The target is a cold shock protein from Rubellimicrobium: MAQKVVCYVIESLDNGPAFAVRQDNDQQVYIPKAQAEELNLVEFDEVEAIIVANTIQPDKTPWFAIKTRRLAGAT

The starting design is an 85-residue minibinder: SRRRRRLRKELRALEAAAELVEELKGKSKKEQRKAQEKKAAELEEDPGISDPIAISLFSHVVTIALDQGEEFDIEEVRELLIEMN

Computed backbone of the complex, before any changes:
Amino acid sequence: MAQKVVCYVIESLDNGPAFAVRQDNDQQVYIPKAQAEELNLVEFDEVEAIIVANTIQPDKTPWFAIKTRRLAGAT
Amino acid sequence: SRRRRRLRKELRALEAAAELVEELKGKSKKEQRKAQEKKAAELEEDPGISDPIAISLFSHVVTIALDQGEEFDIEEVRELLIEMN
Repeated sequence: MAQKVVCYVIESLDNGPAFAVRQDNDQQVYIPKAQAEELNLVEFDEVEAIIVANTIQPDKTPWFAIKTRRLAGAT
Repeated sequence: SRRRRRLRKELRALEAAAELVEELKGKSKKEQRKAQEKKAAELEEDPGISDPIAISLFSHVVTIALDQGEEFDIEEVRELLIEMN
């Protein structure tokens, strides 16, 4: 099941993925490298993400972002 | 506009993902991974889809749909993408 949630970025790896937390329950969300780089995500960015359960590597990040949009106010 | 053009590419990526998932039902995980990588490479050469976000979307949707089966609804993802944009 897919759902749309608001998250805050907590870590952005150079040339790598970003990690965020859901605003509603603080669970971690994995944001793939392609999205993190295209959006130039940095720590504290607010994003809206379409997430699904991360059944492939659930141990650290229970959620996987299949599409992310930055909410950084006016940008 | 650029935002609308991006959405069009993402929707095409979802259509490609749905088609591939149907084709790969019942095949081994090795065959599924190989076909997915080949299709992703083909899409990178397609100007109608060739966009890093659309390719990422394609790849992840195929992987998730094959793993989760009927519980994952690609049409639900399509609706959420349209709503997001």

The target site combines strand residues, including Ile50, Val52, Phe64, Ile66 and Lys67, with a helix carrying Gln35 and Glu38, a loop around Thr55, and the N-terminus. The binder meets it mainly with helices 3 and 4. Every structure and outcome here is computed, and nothing has been measured. Each mutant is compared with the baseline, the best design so far.

## Mutant 1

Q: Would you keep or drop Ile64 to Met with Leu81 to Gln?

A: Drop it; predicted binding suffers. Binder Ile64 packs against target Val52 and Phe64, and Leu81 against target Ile50 and Lys67. The mutant cannot be placed confidently, so its contacts are unknown. Disturbing these hydrophobic patches is a plausible cause.

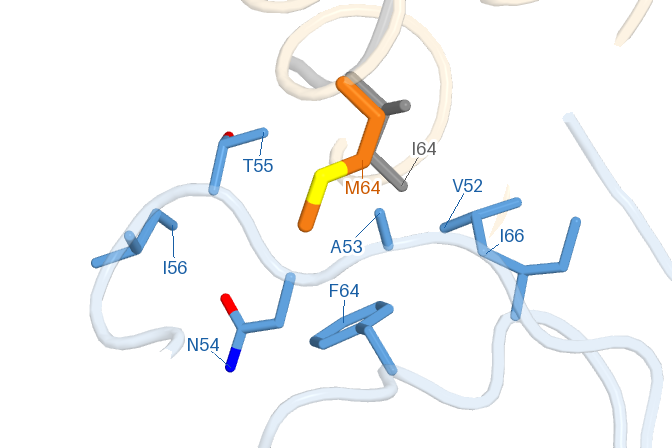
Ile64 to Met near target Val52 and Phe64, with the old side chain gray, the new one orange and the target's residues blue. These views use one predicted model apiece and draw its polar contacts as dashes; the discussion ignores those that don't recur across predictions.

## Mutant 2

Q: Does Phe72 to Tyr make a tighter or looser binder?

A: Looser, by prediction. Either ring rests on target Val52, but the neighboring binder Glu71 loses its backbone hydrogen bond to target Met1. The added hydroxyl may sit poorly on this nonpolar surface.

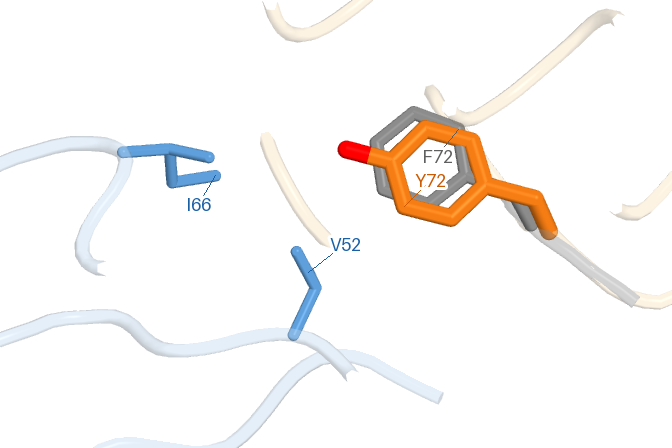
Phe72 to Tyr beside target Val52 and Ile66.

## Mutant 3

Q: Up, down or flat: binding after Pro52 to Ala?

A: Flat, as modelled. The binder's proline only grazes target Ala34, and alanine makes no lasting contact, so there is probably little to lose. The starting design remains the baseline.

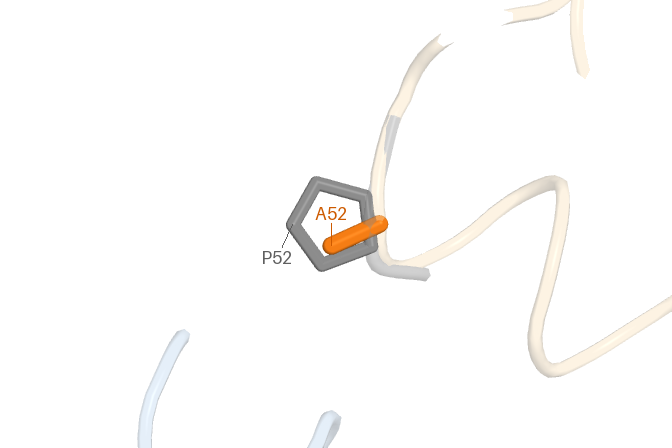
Pro52 to Ala, with no target residue close enough to draw.

## Mutant 4

Q: Is Ile64 to His worth synthesizing for tighter binding?

A: Yes, predicted binding improves. Histidine retains the packing on target Val52 and Phe64 and also reaches target Ile56, as binder Thr63 and Asp67 now do. Binder Ser56 gains a hydrogen bond to target Gln35. A flat, polar ring may suit this border between hydrophobic strands and a loop. His64 joins the baseline.

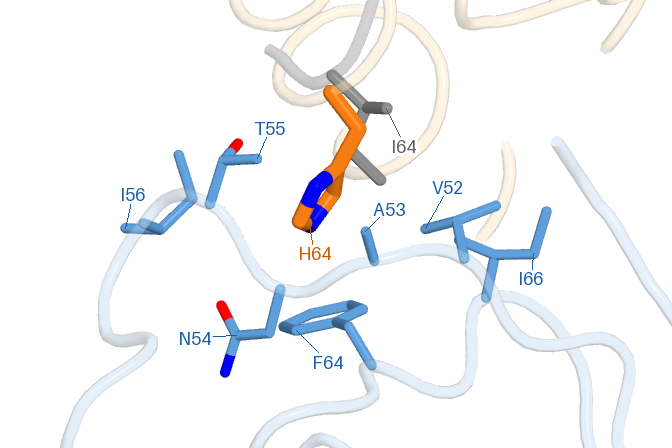
Ile64 to His among target Val52, Ile56 and Phe64.

## Mutant 5

Q: Keep or drop Glu10 to Ala with His64 to Thr?

A: Drop it; computed binding weakens. Alanine gives up Glu10's salt bridge to target Lys67. The short threonine holds target Val52 but misses Ile56 and Phe64, and binder Asp67 loses its hydrogen bond to target Thr55. Either mutation could be responsible.

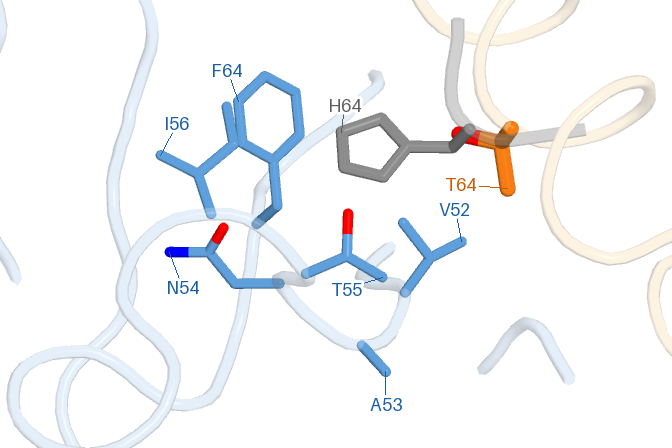
His64 to Thr near target Val52, Ile56 and Phe64.

## Mutant 6

Q: Is Thr63 to Ile with Gln68 to Leu tighter or looser?

A: Tighter, in the prediction. Leu68 gives up glutamine's hydrogen bond to the target Ala53 backbone but still packs on target Thr55, now joined by binder His64 and Asp67. Position 63 goes from packing on target Ile56 to brushing Thr55. Better enclosure of that threonine may explain the gain. Both mutations carry forward.

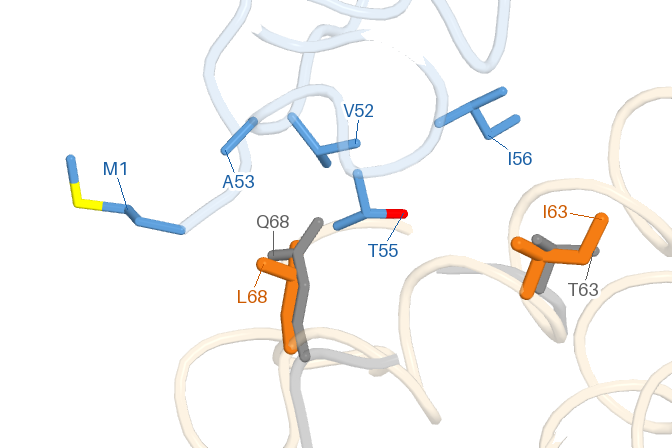
Thr63 to Ile and Gln68 to Leu near target Ala53, Thr55 and Ile56.

## Mutant 7

Q: Does binding go up, down or stay flat after Ser50 to Asn with Glu71 to Asp?

A: Predicted binding stays flat. Binder position 50 has no stable target contact either way. Position 71 bonds to target Met1 backbone to backbone, which a shorter side chain still allows. Neither mutation is adopted.

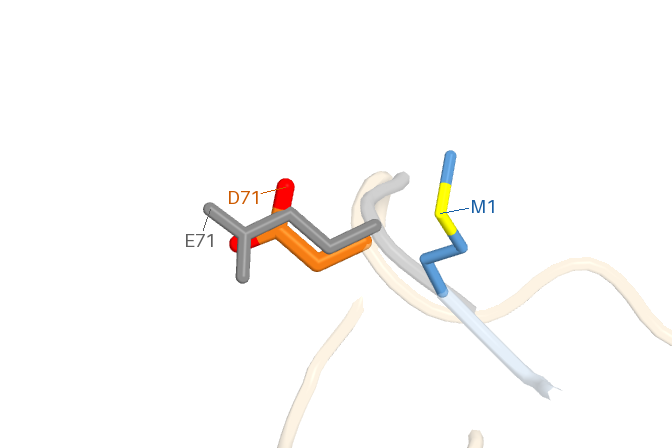
Glu71 to Asp beside target Met1.

## Mutant 8

Q: Is Glu71 to Phe with Glu76 to Leu worth making for tighter binding?

A: Probably not; modelled binding looks unchanged. Phe71 preserves the backbone bond to target Met1. Leu76 loses glutamate's hydrogen bond to the target Ala2 backbone but still packs there, suggesting that bond is dispensable. The baseline stands.

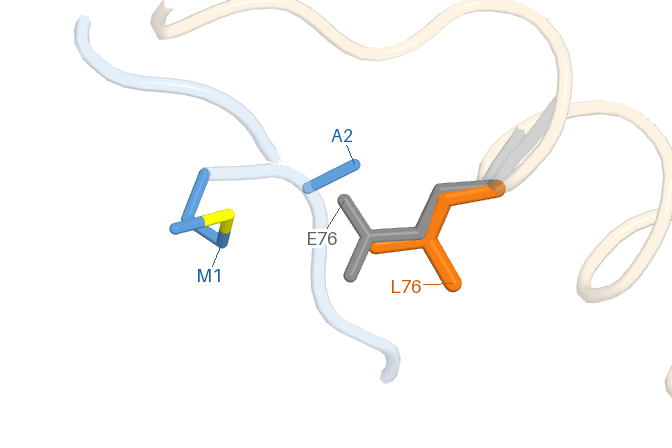
Glu76 to Leu beside target Met1 and Ala2.

## Mutant 9

Q: Would you keep Arg6 to Ala with Met84 to Phe?

A: No; predicted binding suffers. Alanine removes Arg6's faint contact with target Glu38. Phe84 retains methionine's contacts, including target Lys4, Ile50 and Arg69, and adds target Thr68, while binder Ser56 loses its bond to target Gln35. A rigid ring may fit less well than flexible methionine, though the pair leaves the cause open.

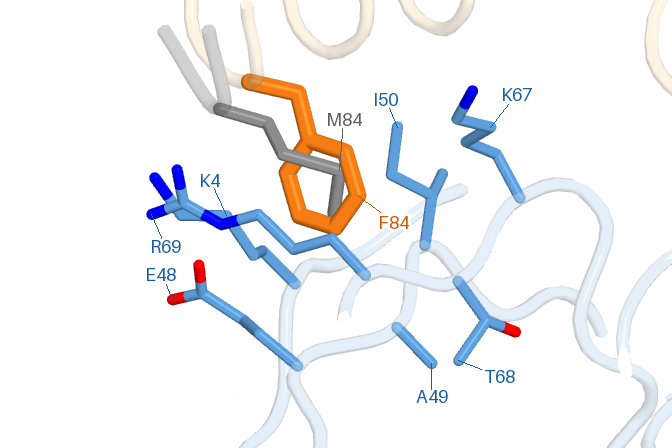
Met84 to Phe among target Lys4, Ile50, Thr68 and Arg69.

## Mutant 10

Q: Tighter or looser with Arg6 to Lys and Gln36 to Ile?

A: Tighter, as computed. Arg6's glancing contact with target Glu38 disappears, and neither new residue holds the target steadily. Binder Pro52 now packs on target Glu38, but the contacts offer no clear explanation. Both mutations enter the baseline.

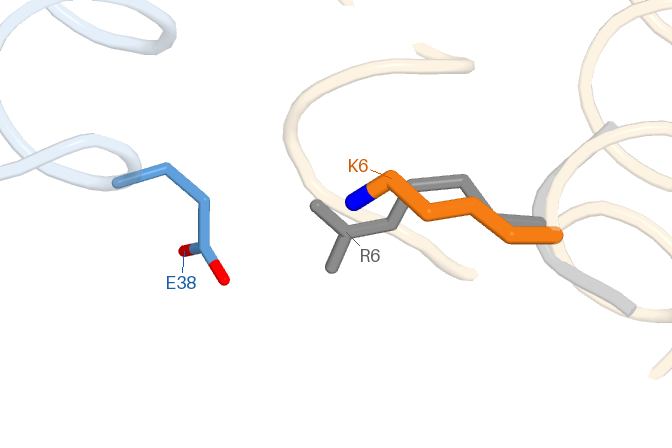
Arg6 to Lys near target Glu38.

## Mutant 11

Q: Up, down or flat after Glu10 to Asp with Glu71 to Gln?

A: Up, by prediction. Asp10 maintains the salt bridge to target Lys67, and Gln71 the backbone bond to target Met1. Binder Ile53 gains packing on target Leu39, although binder Asp51 approaches the similarly charged target Glu38. The shorter acid might seat the binder differently, but its effect is not isolated. Both mutations stay.

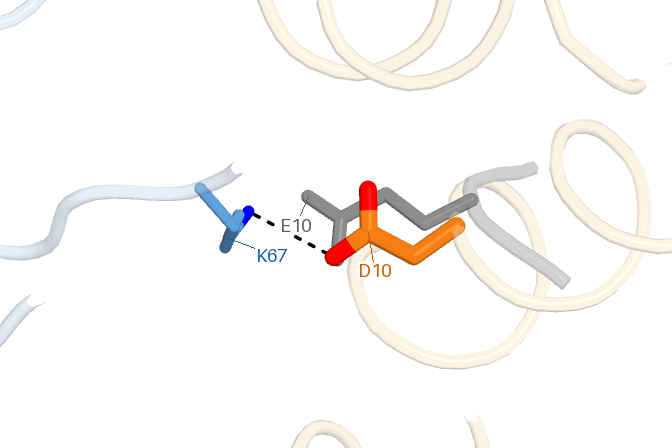
Glu10 to Asp beside target Lys67.

## Mutant 12

Q: Is Ser56 to Gln with Gln71 to Lys worth synthesizing?

A: No, it is predicted to bind worse. Serine's hydrogen bond to target Gln35 gives way to light contacts with target Pro32, Ala34 and Gln35, and binder Ile53 leaves target Leu39. Lys71 retains the backbone bond to target Met1, so the longer side chain at 56 is the likelier cause.

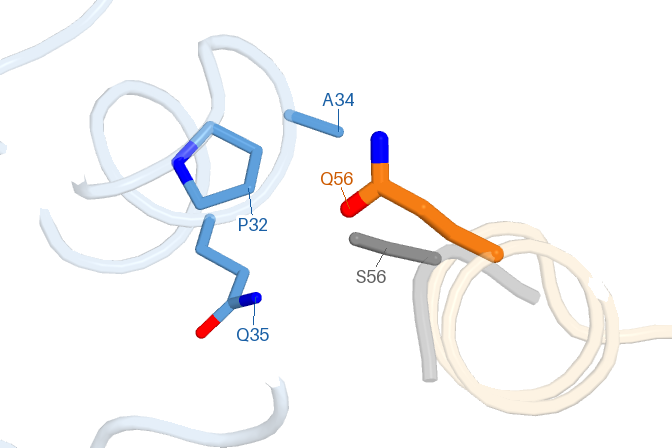
Ser56 to Gln beside target Pro32, Ala34 and Gln35.

## Mutant 13

Q: Keep or drop Ser56 to Asn with Val61 to Met?

A: Drop it; predicted binding falls sharply. Asn56 preserves the bond to target Gln35 and adds packing on target Ala34. Met61 packs on target Ile66, which valine only skims. Yet binder Asp10 and Ile53 stop packing on target Lys67 and Leu39, respectively. The extra bulk may push the helix out of position.

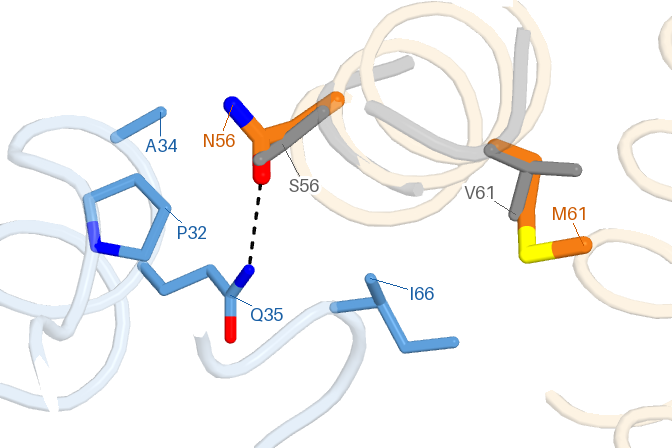
Ser56 to Asn and Val61 to Met near target Ala34, Gln35 and Ile66.

## Mutant 14

Q: Is His60 to Tyr with His64 to Leu tighter or looser?

A: Neither; predicted affinity roughly matches the baseline, which stays. Tyr60 adds target Ile56 to histidine's contacts with target Pro32 and Phe64. Leu64 holds target Val52 and Ile56 but loses Phe64 and Thr55, including a hydrogen bond to the latter's backbone. Binder Asp67 and Leu68 also release target Thr55. Gains and losses may cancel.

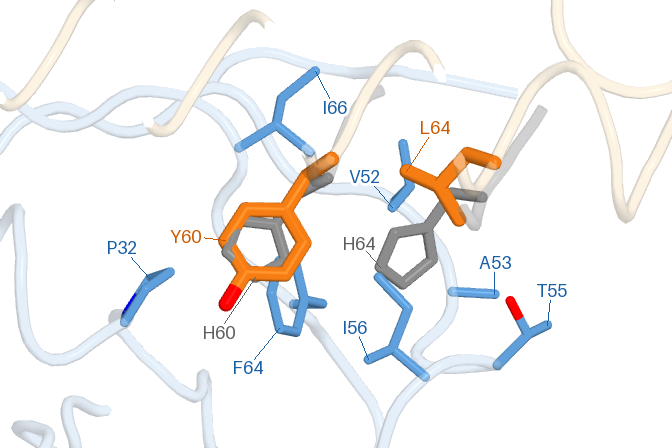
His60 to Tyr and His64 to Leu near target Pro32, Val52, Thr55, Ile56 and Phe64.

## Mutant 15

Q: Up, down or flat: binding after Glu19 to Val?

A: Flat, as computed. Neither side chain at this position in binder helix 1 engages the target, which probably explains the indifference. Glu19 stays.

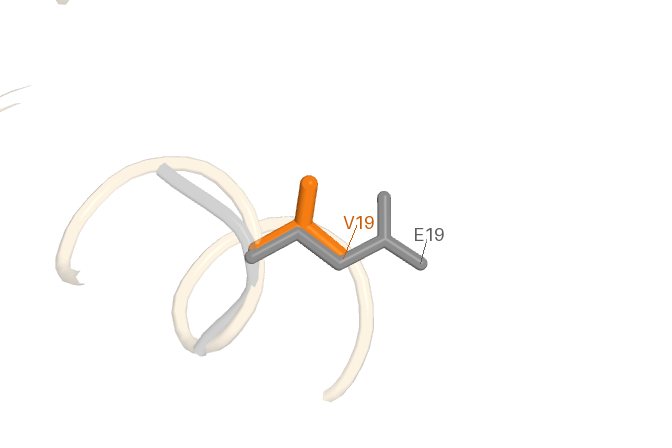
Glu19 to Val, with no target residue close enough to draw.

## Mutant 16

Q: Is Phe72 to Tyr with Glu83 to Lys worth making?

A: No, modelled binding is weaker. Tyr72 still packs on target Val52, but this mutation has already fared poorly alone. Lys83 replaces a salt bridge to target Lys4 with a marginal contact between positive side chains, which plausibly hurts too.

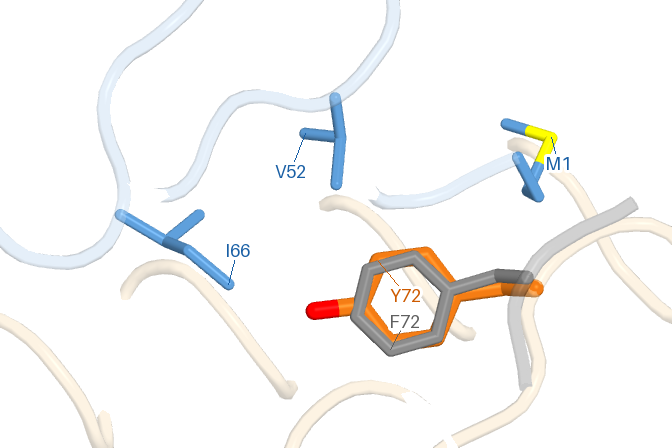
Phe72 to Tyr near target Met1, Val52 and Ile66.

## Mutant 17

Q: Would you keep or drop Leu57 to Ile with Phe72 to His?

A: Drop it; predicted binding declines. Ile57 keeps leucine's contact with target Ile66 and adds target Lys67, but His72 loses phenylalanine's hold on target Val52. New hydrogen bonds elsewhere apparently do not compensate. As with tyrosine, a more polar ring may be unsuitable here.

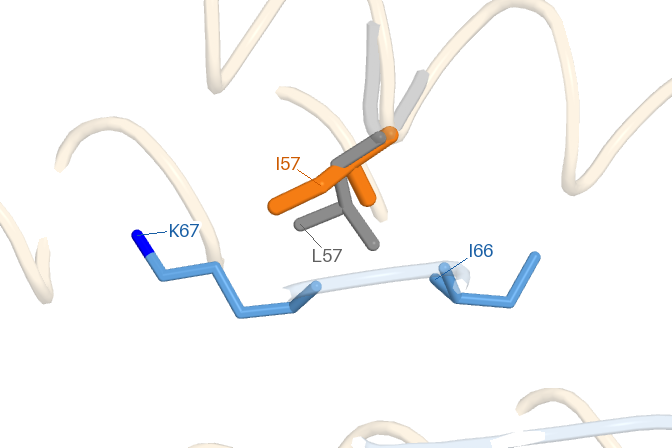
Leu57 to Ile beside target Ile66 and Lys67.

## Mutant 18

Q: Tighter or looser with Leu68 to Gln and Leu80 to Phe?

A: Looser, in the prediction. Gln68 regains its bond to the target Ala53 backbone but stops packing on target Thr55, as do binder His64 and Asp67. Phe80 adds target Lys4 to leucine's contacts with target Ala2, Gln3 and Ile50, while binder Glu76 loses packing on target Ala2. Either the exposed threonine or crowding by the ring could be the cost.

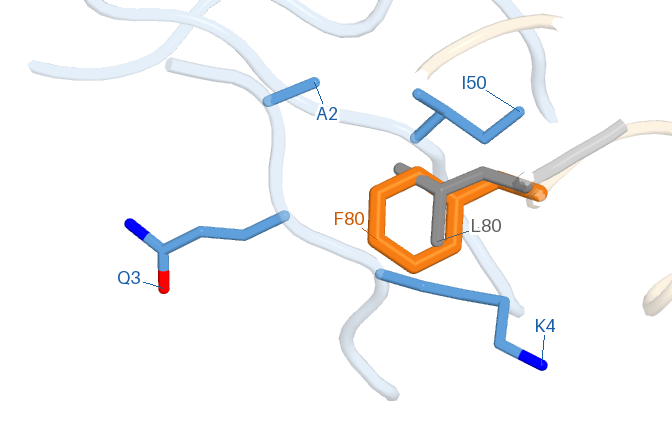
Leu80 to Phe among target Ala2, Gln3, Lys4 and Ile50.

## Mutant 19

Q: Up, down or flat after Glu19 to Ala with His60 to Ser?

A: Flat, by prediction, so neither is adopted. Binder position 19 remains uninvolved. Ser60 keeps histidine's contact with target Phe64 and trades target Pro32 for Ile66, suggesting that a ring is optional here.

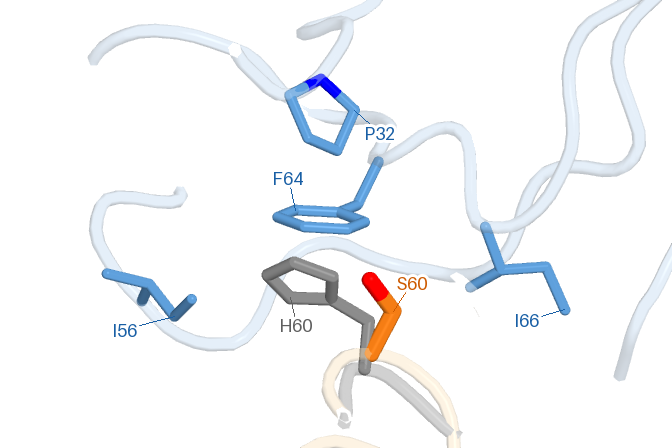
His60 to Ser near target Pro32, Phe64 and Ile66.

## What this target wants

The best design is mutant 11, predicted to bind far better than the start, with a confidently modelled interface. It carries Lys6, Asp10, Ile36, Ile63, His64, Leu68 and Gln71: SRRRRKLRKDLRALEAAAELVEELKGKSKKEQRKAIEKKAAELEEDPGISDPIAISLFSHVVIHALDLGEQFDIEEVRELLIEMN

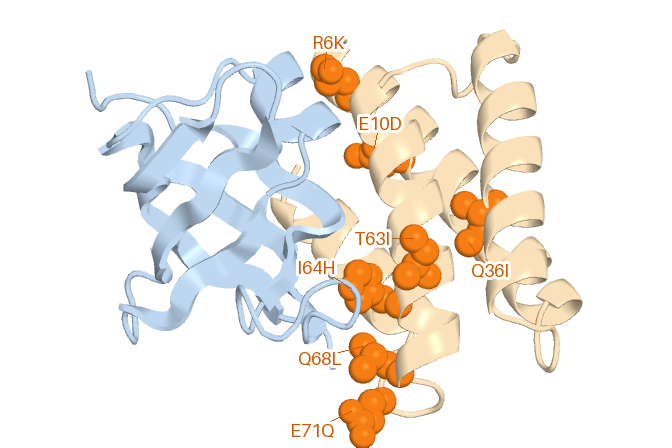
The final complex, with the target pale blue, the binder pale orange and side chains that differ from the start as orange spheres.

The predictions favor a hydrophobic face on the target's strands: binder Leu57 and Val77 on target Ile66, Phe72 on target Val52, and Leu80, Leu81 and Met84 around target Ile50. Binder His64, the only improvement isolated by a single mutation, links target Val52 and Phe64 to the Thr55 loop, although leucine there holds level when paired with Tyr60. Binder Asp67 and Leu68 complete the packing around target Thr55.

At the edges, the favored design places acids at binder positions 10 and 83, opposite target Lys67 and Lys4, and a small hydrogen-bonding serine at 56, facing target Gln35. Binder positions 19, 60 and 71 appear tolerant, with 71 binding through its backbone.

The predictions argue against polar rings at binder position 72. More tentatively, because these mutations come in pairs, they disfavor extra bulk at 56, 61, 80 and 84, and the loss of either acid. Added contacts alone do not guarantee better predicted binding.